Mutating a minibinder against a Nocardioides acylphosphatase

The starting design is a helical minibinder of 88 residues that lies across a helix and a neighbouring strand of its target, an acylphosphatase from an unclassified Nocardioides. All structures here are computed, and each binding change reflects how a predictive model rates the interface, so nothing has been measured.

Target sequence: MSRAVEVKVSGEVQGVSFRWYAAQEAVRLELVGWIRNEPDGSVLGHFEGPTDAVEQMLAWCRDGSPSAHVSALAVRDVPLTDASDFRVDH

Starting binder: MKKKKKRSKREIRRELKRVLRELERSVGIDPEMIKFLEELVDKGNVKSFKTLVEIFLEDLPEEFKAYLKKLEELVEEEKEIEEEELKR

Backbone model:
């Protein structure tokens, strides 16, 4: 069963390679979607794939990259998009 | 005719790994990041490699961008070969 989520990660999450390590994890989990730095200092991501892989990605996001300090994680389910890869968005 | 040498996907992947090793040695990039990029090259996962290189490009100081420009050019070359194969 597939699931798609949009995730807003707040805290000390920019300038700590968050997008790099998140993309690495998404690729390891074979998820598709995108990731983007937001002007307000948060990181926004879209992760789509098997439900178990999406749940593992959410668990990863709670801790973040090695130097990150995640203060909040806002998650909502969104419609599947049939994306074919994982990309950086701008 | 053409003396222009056309690189194969295997040759492009070799060159990608060579540039990654130069980058690691020259600028002290986290070896785990370089190792992961090399794994993507070995698997032929060009799309994911391109994504991770793009993130790198946004975060590196100007003095290192020549290495990333080489990586970007090689990724585009492999992508073009893959697109041509899809048209067959």
């Amino acid at each position: 069963m597939s699931r798609a989520v949009e995730v807003k990660v707040s805290g000390e999450v920019q300038g700590v390679s968050f997008r790099w390590y998140a993309a690495q994890e998404a690729v390891r989990l074979e998820l598709v979607g995108w990731i983007r730095n937001e002007p307000d200092g948060s990181v926004l991501g879209h992760f789509e794939g098997p439900t178990d892989a999406v749940e593992q990605m959410l668990a990863w996001c709670r801790d973040g990259s090695p130097s990150a300090h995640v203060s909040a994680l806002a998650v909502r389910d969104v419609p599947l998009t049939d994306a074919s890869d994982f990309r950086v968005d701008h | 005719m053409k003396k222009k040498k056309k690189r194969s996907k295997r040759e492009i992947r070799r060159e990608l790994k060579r540039v990654l090793r130069e980058l690691e040695r020259s600028v002290g990039i986290d070896p785990e990041m370089i190792k992961f990029l090399e794994e993507l090259v070995d698997k032929g996962n060009v799309k994911s490699f391109k994504t991770l290189v793009e993130i790198f490009l946004e975060d590196l100081p100007e003095e290192f961008k020549a290495y990333l420009k080489k990586l970007e050019e090689l990724v585009e070359e492999e992508k073009e070969i893959e697109e041509e194969e899809l048209k067959r």

The binder's second and third helices do most of the work. Its Met33, Leu37, Leu52 and Ile55 gather around Trp20 on the target helix, while Phe36 and Ser48 lie farther along, by the target's Val27. Binder Thr51 hydrogen-bonds to the backbone of Phe86 in the target strand, and the binder's Glu58 and Asp59 form salt bridges with target Arg19. Each mutant is made from the best design so far, the parent sequence, and compared with it.

1. Phe36→Leu with Ser48→Glu seems, in the prediction, to hurt binding badly. In the parent, Phe36 covers the target's Gln24, Val27 and Arg28, and Ser48 also touches Val27. The mutant cannot be placed reliably on the target, so its contacts are unknown. Shrinking the ring and putting a charge beside a valine could each be costly, but the effects cannot be separated. Both mutations are dropped.

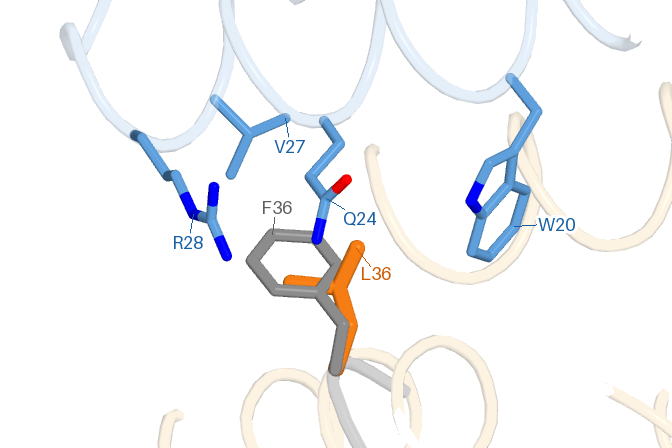
Phe36→Leu, laid onto the parent's pose near target Trp20, Gln24, Val27 and Arg28, with the old side chain gray, the new one orange and target residues blue. Throughout, dashed lines are the polar contacts of just the one model drawn; a bond that most other predictions lack is treated as absent in the text.

2. Glu58→Asp yields a binder predicted to grip the target more firmly than the parent sequence does. The shorter acid keeps the salt bridge to target Arg19 but gives up the glutamate's hydrogen bond and packing with target His90. Binder Lys47 also leaves target Asp85. These losses do not explain a gain, though aspartate, being less flexible, may pay less to hold the arginine. This mutant becomes the parent.

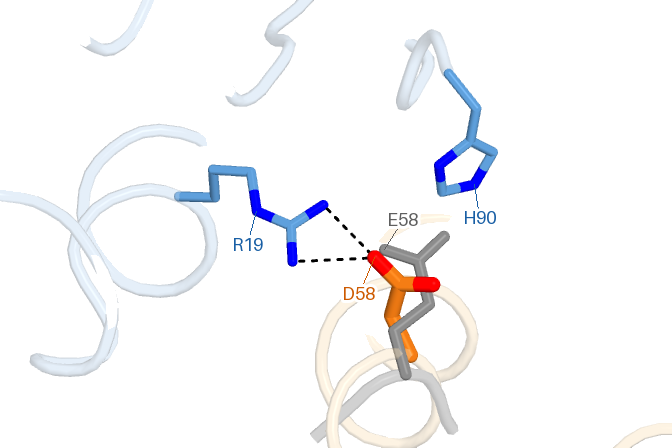
Glu58→Asp with the target's Arg19 and His90.

3. Predicted affinity following Lys50→Glu and Thr51→Trp turns out far lower. Position 50 has no lasting contact with the target in either form. Thr51 packs against the target's Phe86 and Arg87 and hydrogen-bonds to the Phe86 backbone, whereas tryptophan loses that bond and leans toward Ala23 and Val27, still touching Phe86. A hydrogen bond from the binder's Leu52 backbone to target Trp20 also goes. Trading a small polar anchor for a bulky ring is the likelier cause, although the charge reversal may contribute. Neither is kept.

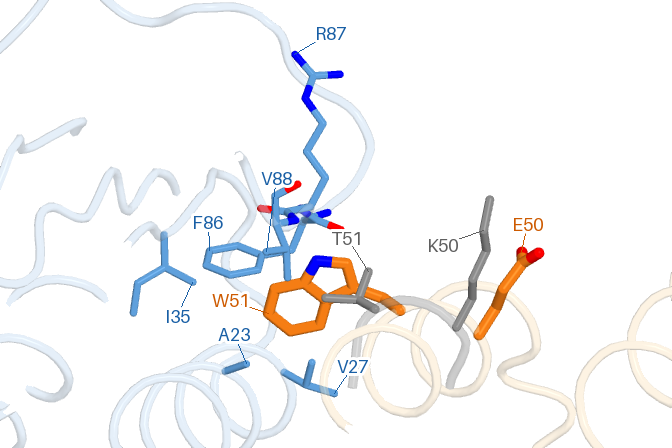
Thr51→Trp and Lys50→Glu with the target's Ala23, Val27, Ile35, Phe86, Arg87 and Val88.

4. Met33→Lys with Leu52→His appears to weaken modelled binding. Methionine rests on the target's Trp20 and Tyr21; lysine keeps Trp20 and adds a hydrogen bond to Ser17. Histidine retains the leucine's packing on target Trp20 and Ala23 and hydrogen-bonds to the backbone of Trp20 and Gln24. Binder Lys47 returns to target Asp85, but the binder's Asp30, Phe36 and Ser48 lose touch with the target's Tyr21, Arg28 and Val27, respectively. The parent stays.

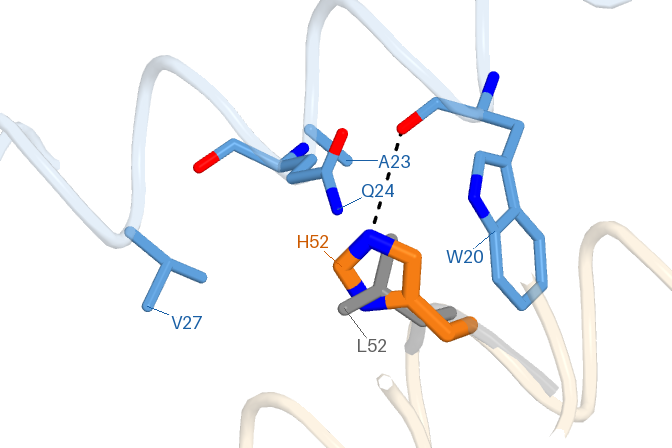
Leu52→His with the target's Trp20, Ala23, Gln24 and Val27.

5. Leu52→His alone gives a binder expected to hold the target less firmly than the parent sequence. The histidine makes the same backbone hydrogen bonds, and the same contacts of binder Asp30, Phe36 and Ser48 disappear, so those losses do not require Lys33. A flat, polar ring probably fits against target Trp20 and Ala23 less well than leucine does. It is discarded.

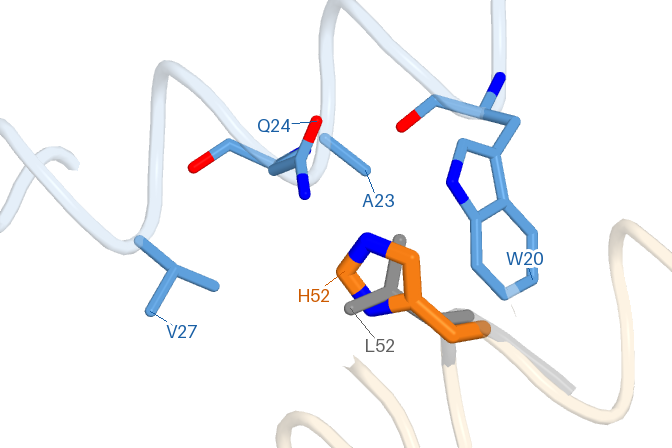
Leu52→His beside target residues Trp20, Ala23, Gln24 and Val27.

6. With Met33→Phe and Phe36→Leu, computed affinity falls sharply. In the parent, both positions touch target Trp20, with Met33 extending to Tyr21 and Phe36 to Gln24, Val27 and Arg28. The mutant finds no dependable binding arrangement. Evidently a ring at 33 does not make up for the one removed at 36. Leu36 also featured in mutant 1, which makes it a suspect, though it is never tested alone. The pair is dropped.

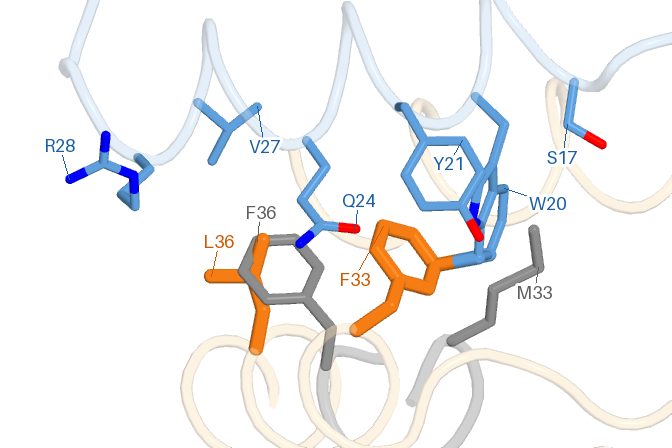
Phe36→Leu and Met33→Phe with the target's Ser17, Trp20, Tyr21, Gln24, Val27 and Arg28.

7. Met33→Lys with Glu62→Pro looks helpful to predicted binding. The lysine's long hydrocarbon stem preserves the methionine's packing on target Trp20 and Tyr21, while its amine adds a hydrogen bond to Ser17. Position 62 stays clear of the target, but proline might steady the start of the binder's fourth helix. Binder Phe56 now reaches target Trp20 and Lys47 regains Asp85, while the Asp30 bond to Tyr21, the Phe36 contact with Arg28 and the Leu52 backbone bond to Trp20 are lost. Lys33 did not rescue mutant 4, and neither mutation is tested alone, so the credit belongs to the pair. Both enter the parent sequence.

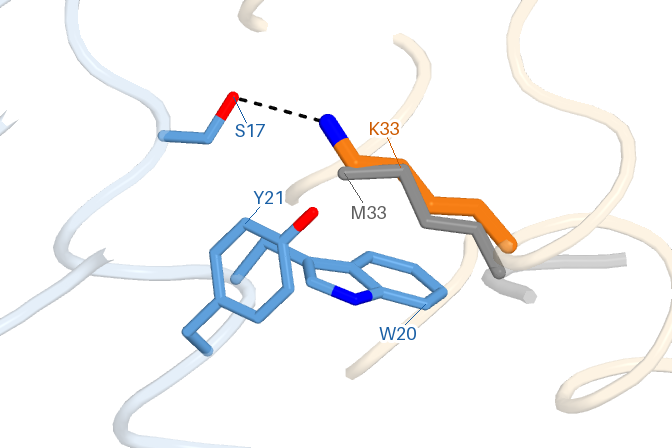
Met33→Lys with the target's Ser17, Trp20 and Tyr21.

8. Leu52→His, made in the new parent, yields a binder predicted to grip the target far less firmly. Again histidine packs on the target's Trp20 and Ala23, as leucine does, and adds hydrogen bonds to the backbone of Trp20 and Gln24. No other contact is lost, so the size of the drop is unexplained. Those bonds may fail to repay the cost of stripping water from a polar ring. Leucine stays.

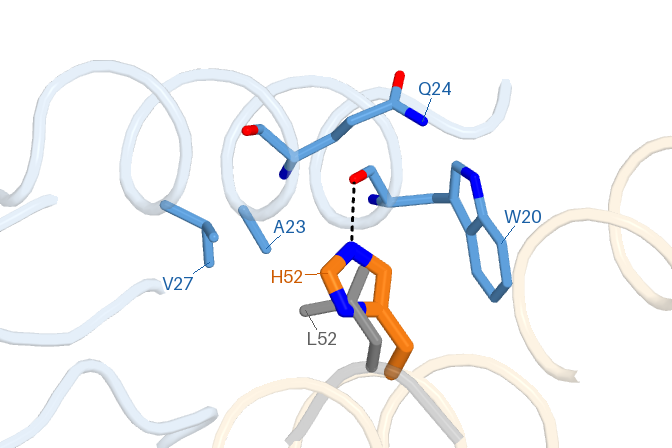
Leu52→His among target residues Trp20, Ala23, Gln24 and Val27.

9. Modelled affinity after Phe56→Leu comes out essentially unchanged. Both side chains rest against target Trp20, which suggests that a hydrophobic group suffices here and an aromatic ring is optional. With nothing gained, the parent keeps Phe56.

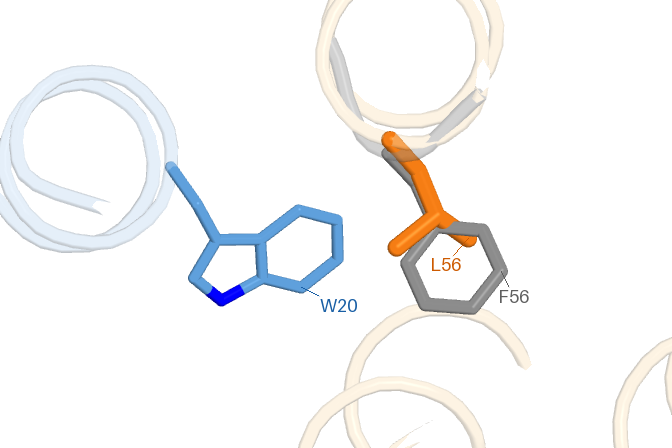
Phe56→Leu beside the target's Trp20.

10. Asn45→Arg seems to matter little for predicted binding. This binder loop residue only grazes target Val27, as either asparagine or arginine. The added length and charge find no partner on the target, and the mutation is not carried forward.

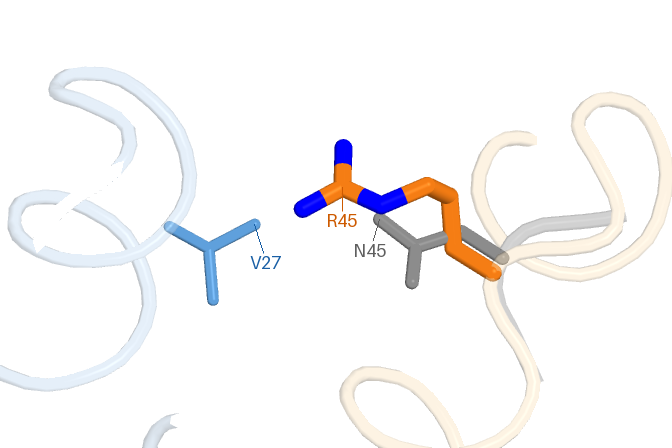
Asn45→Arg near the target's Val27.

11. Ile55→Glu with Asp58→Ser produces a binder expected to grip less firmly than the parent sequence. Glu55 keeps the isoleucine's packing on the target's Arg19, Trp20 and Val88, and adds a salt bridge to Arg19 and a hydrogen bond to His90. However, Ser58 merely brushes His90, and both it and binder Asp59 lack the parent's salt bridges to Arg19. Among other shifts, binder Thr51 moves its packing from target Phe86 to Val88, which Glu54 leaves. An acid in this largely nonpolar spot is apparently a poor substitute for the original arrangement, though either mutation could be responsible. Neither is kept.

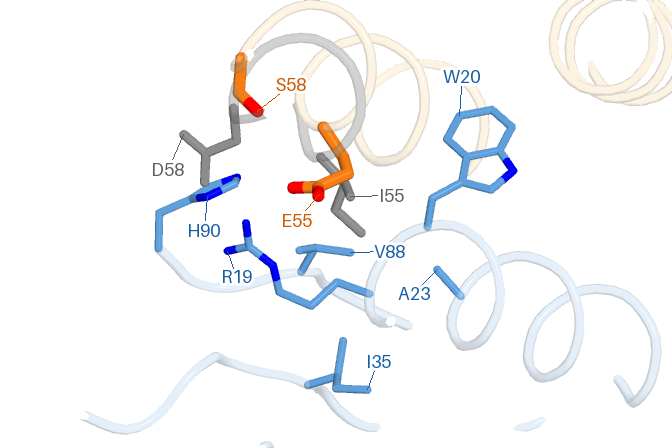
Ile55→Glu and Asp58→Ser with the target's Arg19, Trp20, Ala23, Ile35, Val88 and His90.

12. Computed affinity following Leu52→Ile turns out much lower. Isoleucine still packs on target Trp20 and Ala23, and the only contact lost is between binder Glu54 and target Val88, which hardly explains so large a fall. The two residues are isomers, but isoleucine branches closer to the backbone. Taken with the histidine mutants, this suggests that the site needs leucine's shape as well as its hydrophobicity. The parent stands.

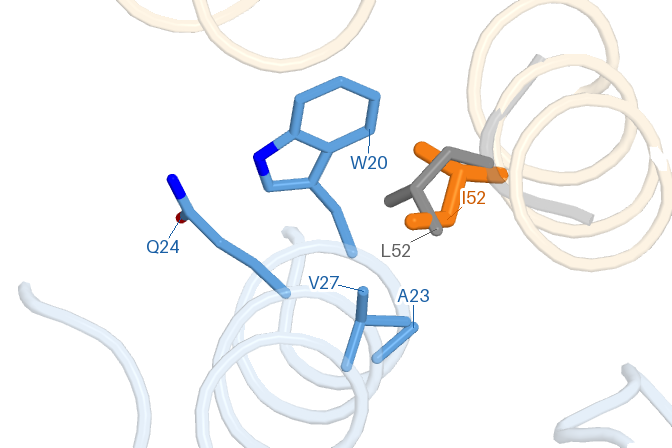
Leu52→Ile with the target's Trp20, Ala23, Gln24 and Val27.

13. Arg21→Lys with Leu52→His appears very damaging to modelled binding. Binder position 21, in the first helix, makes no persistent target contact before or after. His52 keeps the packing on target Trp20 and Ala23 and hydrogen-bonds to the Gln24 backbone, while binder Lys33 slips off target Tyr21. Histidine alone causes a large drop in this parent, so there is no need to blame Lys21. Both are discarded.

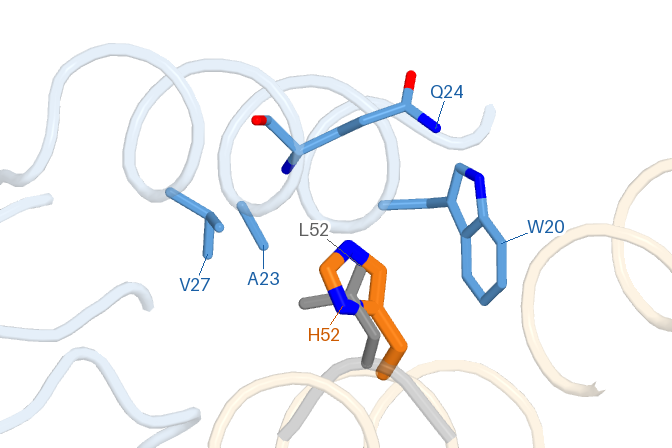
Leu52→His next to the target's Trp20, Ala23, Gln24 and Val27.

14. Ile55→Phe with Asp58→Phe yields a binder whose predicted grip is far weaker than the parent's. Phe55 meets the same target residues as isoleucine, Arg19, Trp20 and Val88, but Phe58 gives up the Arg19 salt bridge and only skims His90. Binder Lys33 loses target Ser17 and Tyr21, and Thr51 loses its bond to the Phe86 backbone, while the binder's Phe36 and Glu39 pick up target Arg28. The added bulk may push the binder out of register, though its effect cannot be separated from the lost charge. The parent is retained.

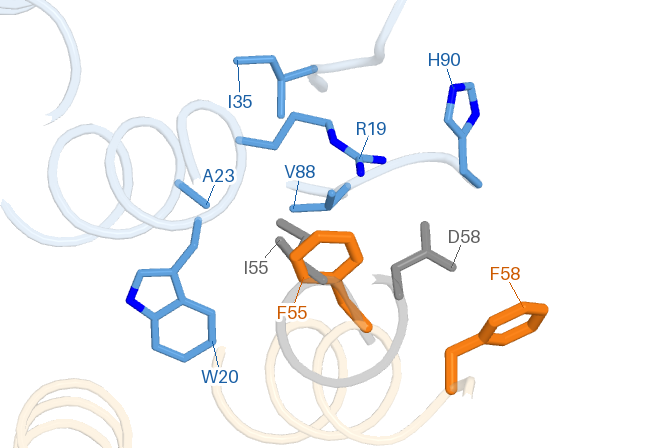
Ile55→Phe and Asp58→Phe with the target's Arg19, Trp20, Ala23, Ile35, Val88 and His90.

15. Expected affinity after Leu37→Asn and Leu52→Val is far lower. Both leucines pack against target Trp20 in the parent, with Leu52 also touching Ala23, and the model cannot settle on a position for the mutant. Making one polar and shortening the other plausibly strips away much of the tryptophan's nonpolar cover. Neither mutation is carried forward.

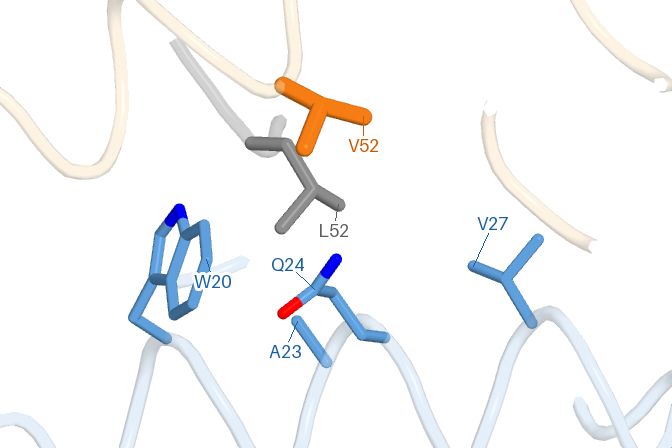
Leu52→Val with the target's Trp20, Ala23, Gln24 and Val27.

16. Val53→Ile seems to leave predicted binding about where it was. Although it follows Leu52 in the binder's third helix, neither valine nor isoleucine here keeps contact with the target, so the extra carbon has little to act on. Val53 remains.

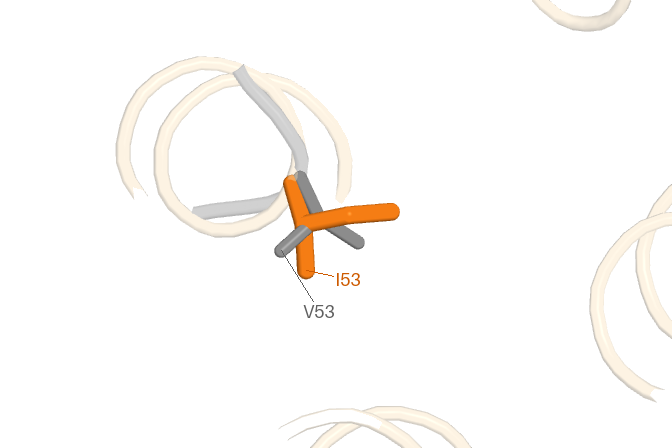
Val53→Ile, with no target residue close enough to be drawn.

17. Leu52→His with Phe56→Leu gives a binder predicted to hold less firmly than the parent sequence. His52 again packs on target Trp20 and Ala23 and adds a hydrogen bond to the Gln24 backbone, while Leu56 takes over the phenylalanine's contact with Trp20. Since Phe56→Leu is neutral alone, histidine is the likely cause. The drop is milder than in mutant 8, for reasons the contacts do not reveal. The parent stays.

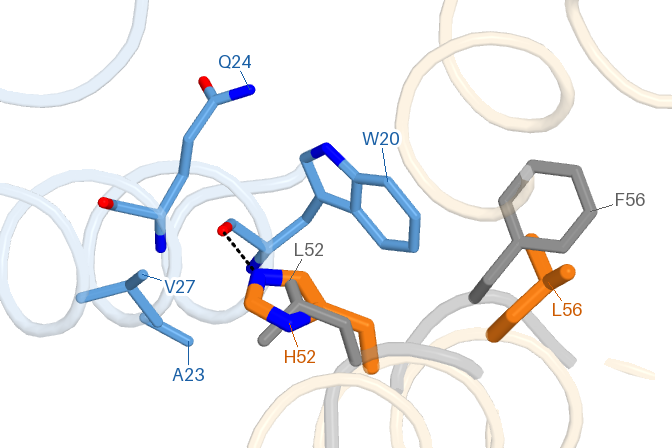
Leu52→His and Phe56→Leu with the target's Trp20, Ala23, Gln24 and Val27.

The best design overall is mutant 7, which carries Met33→Lys, Glu58→Asp and Glu62→Pro. Its interface is confidently modelled, and it is predicted to bind far better than the starting design.

Final binder: MKKKKKRSKREIRRELKRVLRELERSVGIDPEKIKFLEELVDKGNVKSFKTLVEIFLDDLPPEFKAYLKKLEELVEEEKEIEEEELKR

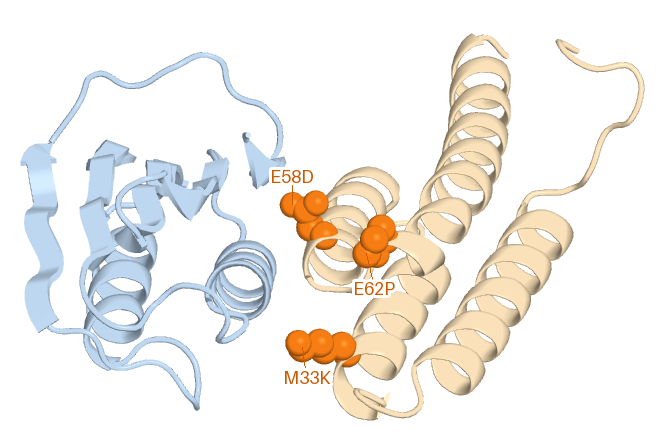
The final complex, with the target pale blue, the binder pale orange and the side chains that differ from the start as orange spheres.

For this target, the predictions favor a close-fitting nonpolar cradle around Trp20, built from binder positions 36, 37, 52, 55 and 56. The clearest requirement is leucine at 52, against the target's Trp20 and Ala23, since even isoleucine fares badly there. Position 56 accepts phenylalanine or leucine. Phe36, Leu37 and Ile55 look worth preserving, though each is changed only alongside another mutation.

Around that core, the predictions favor polar side chains of the right reach: a small hydrogen-bonding residue at binder position 51 for the target's Phe86 backbone, and acids at 58 and 59 for its Arg19, with aspartate preferred to glutamate at 58. Lysine at 33, reaching target Ser17, is favored together with proline at 62, while the substitutions tried at 45 and 53 make little difference. They argue against bulky rings at 51, 55 and 58, against removing the acid at 58, and against putting polar groups into the cradle, even when these make new hydrogen bonds.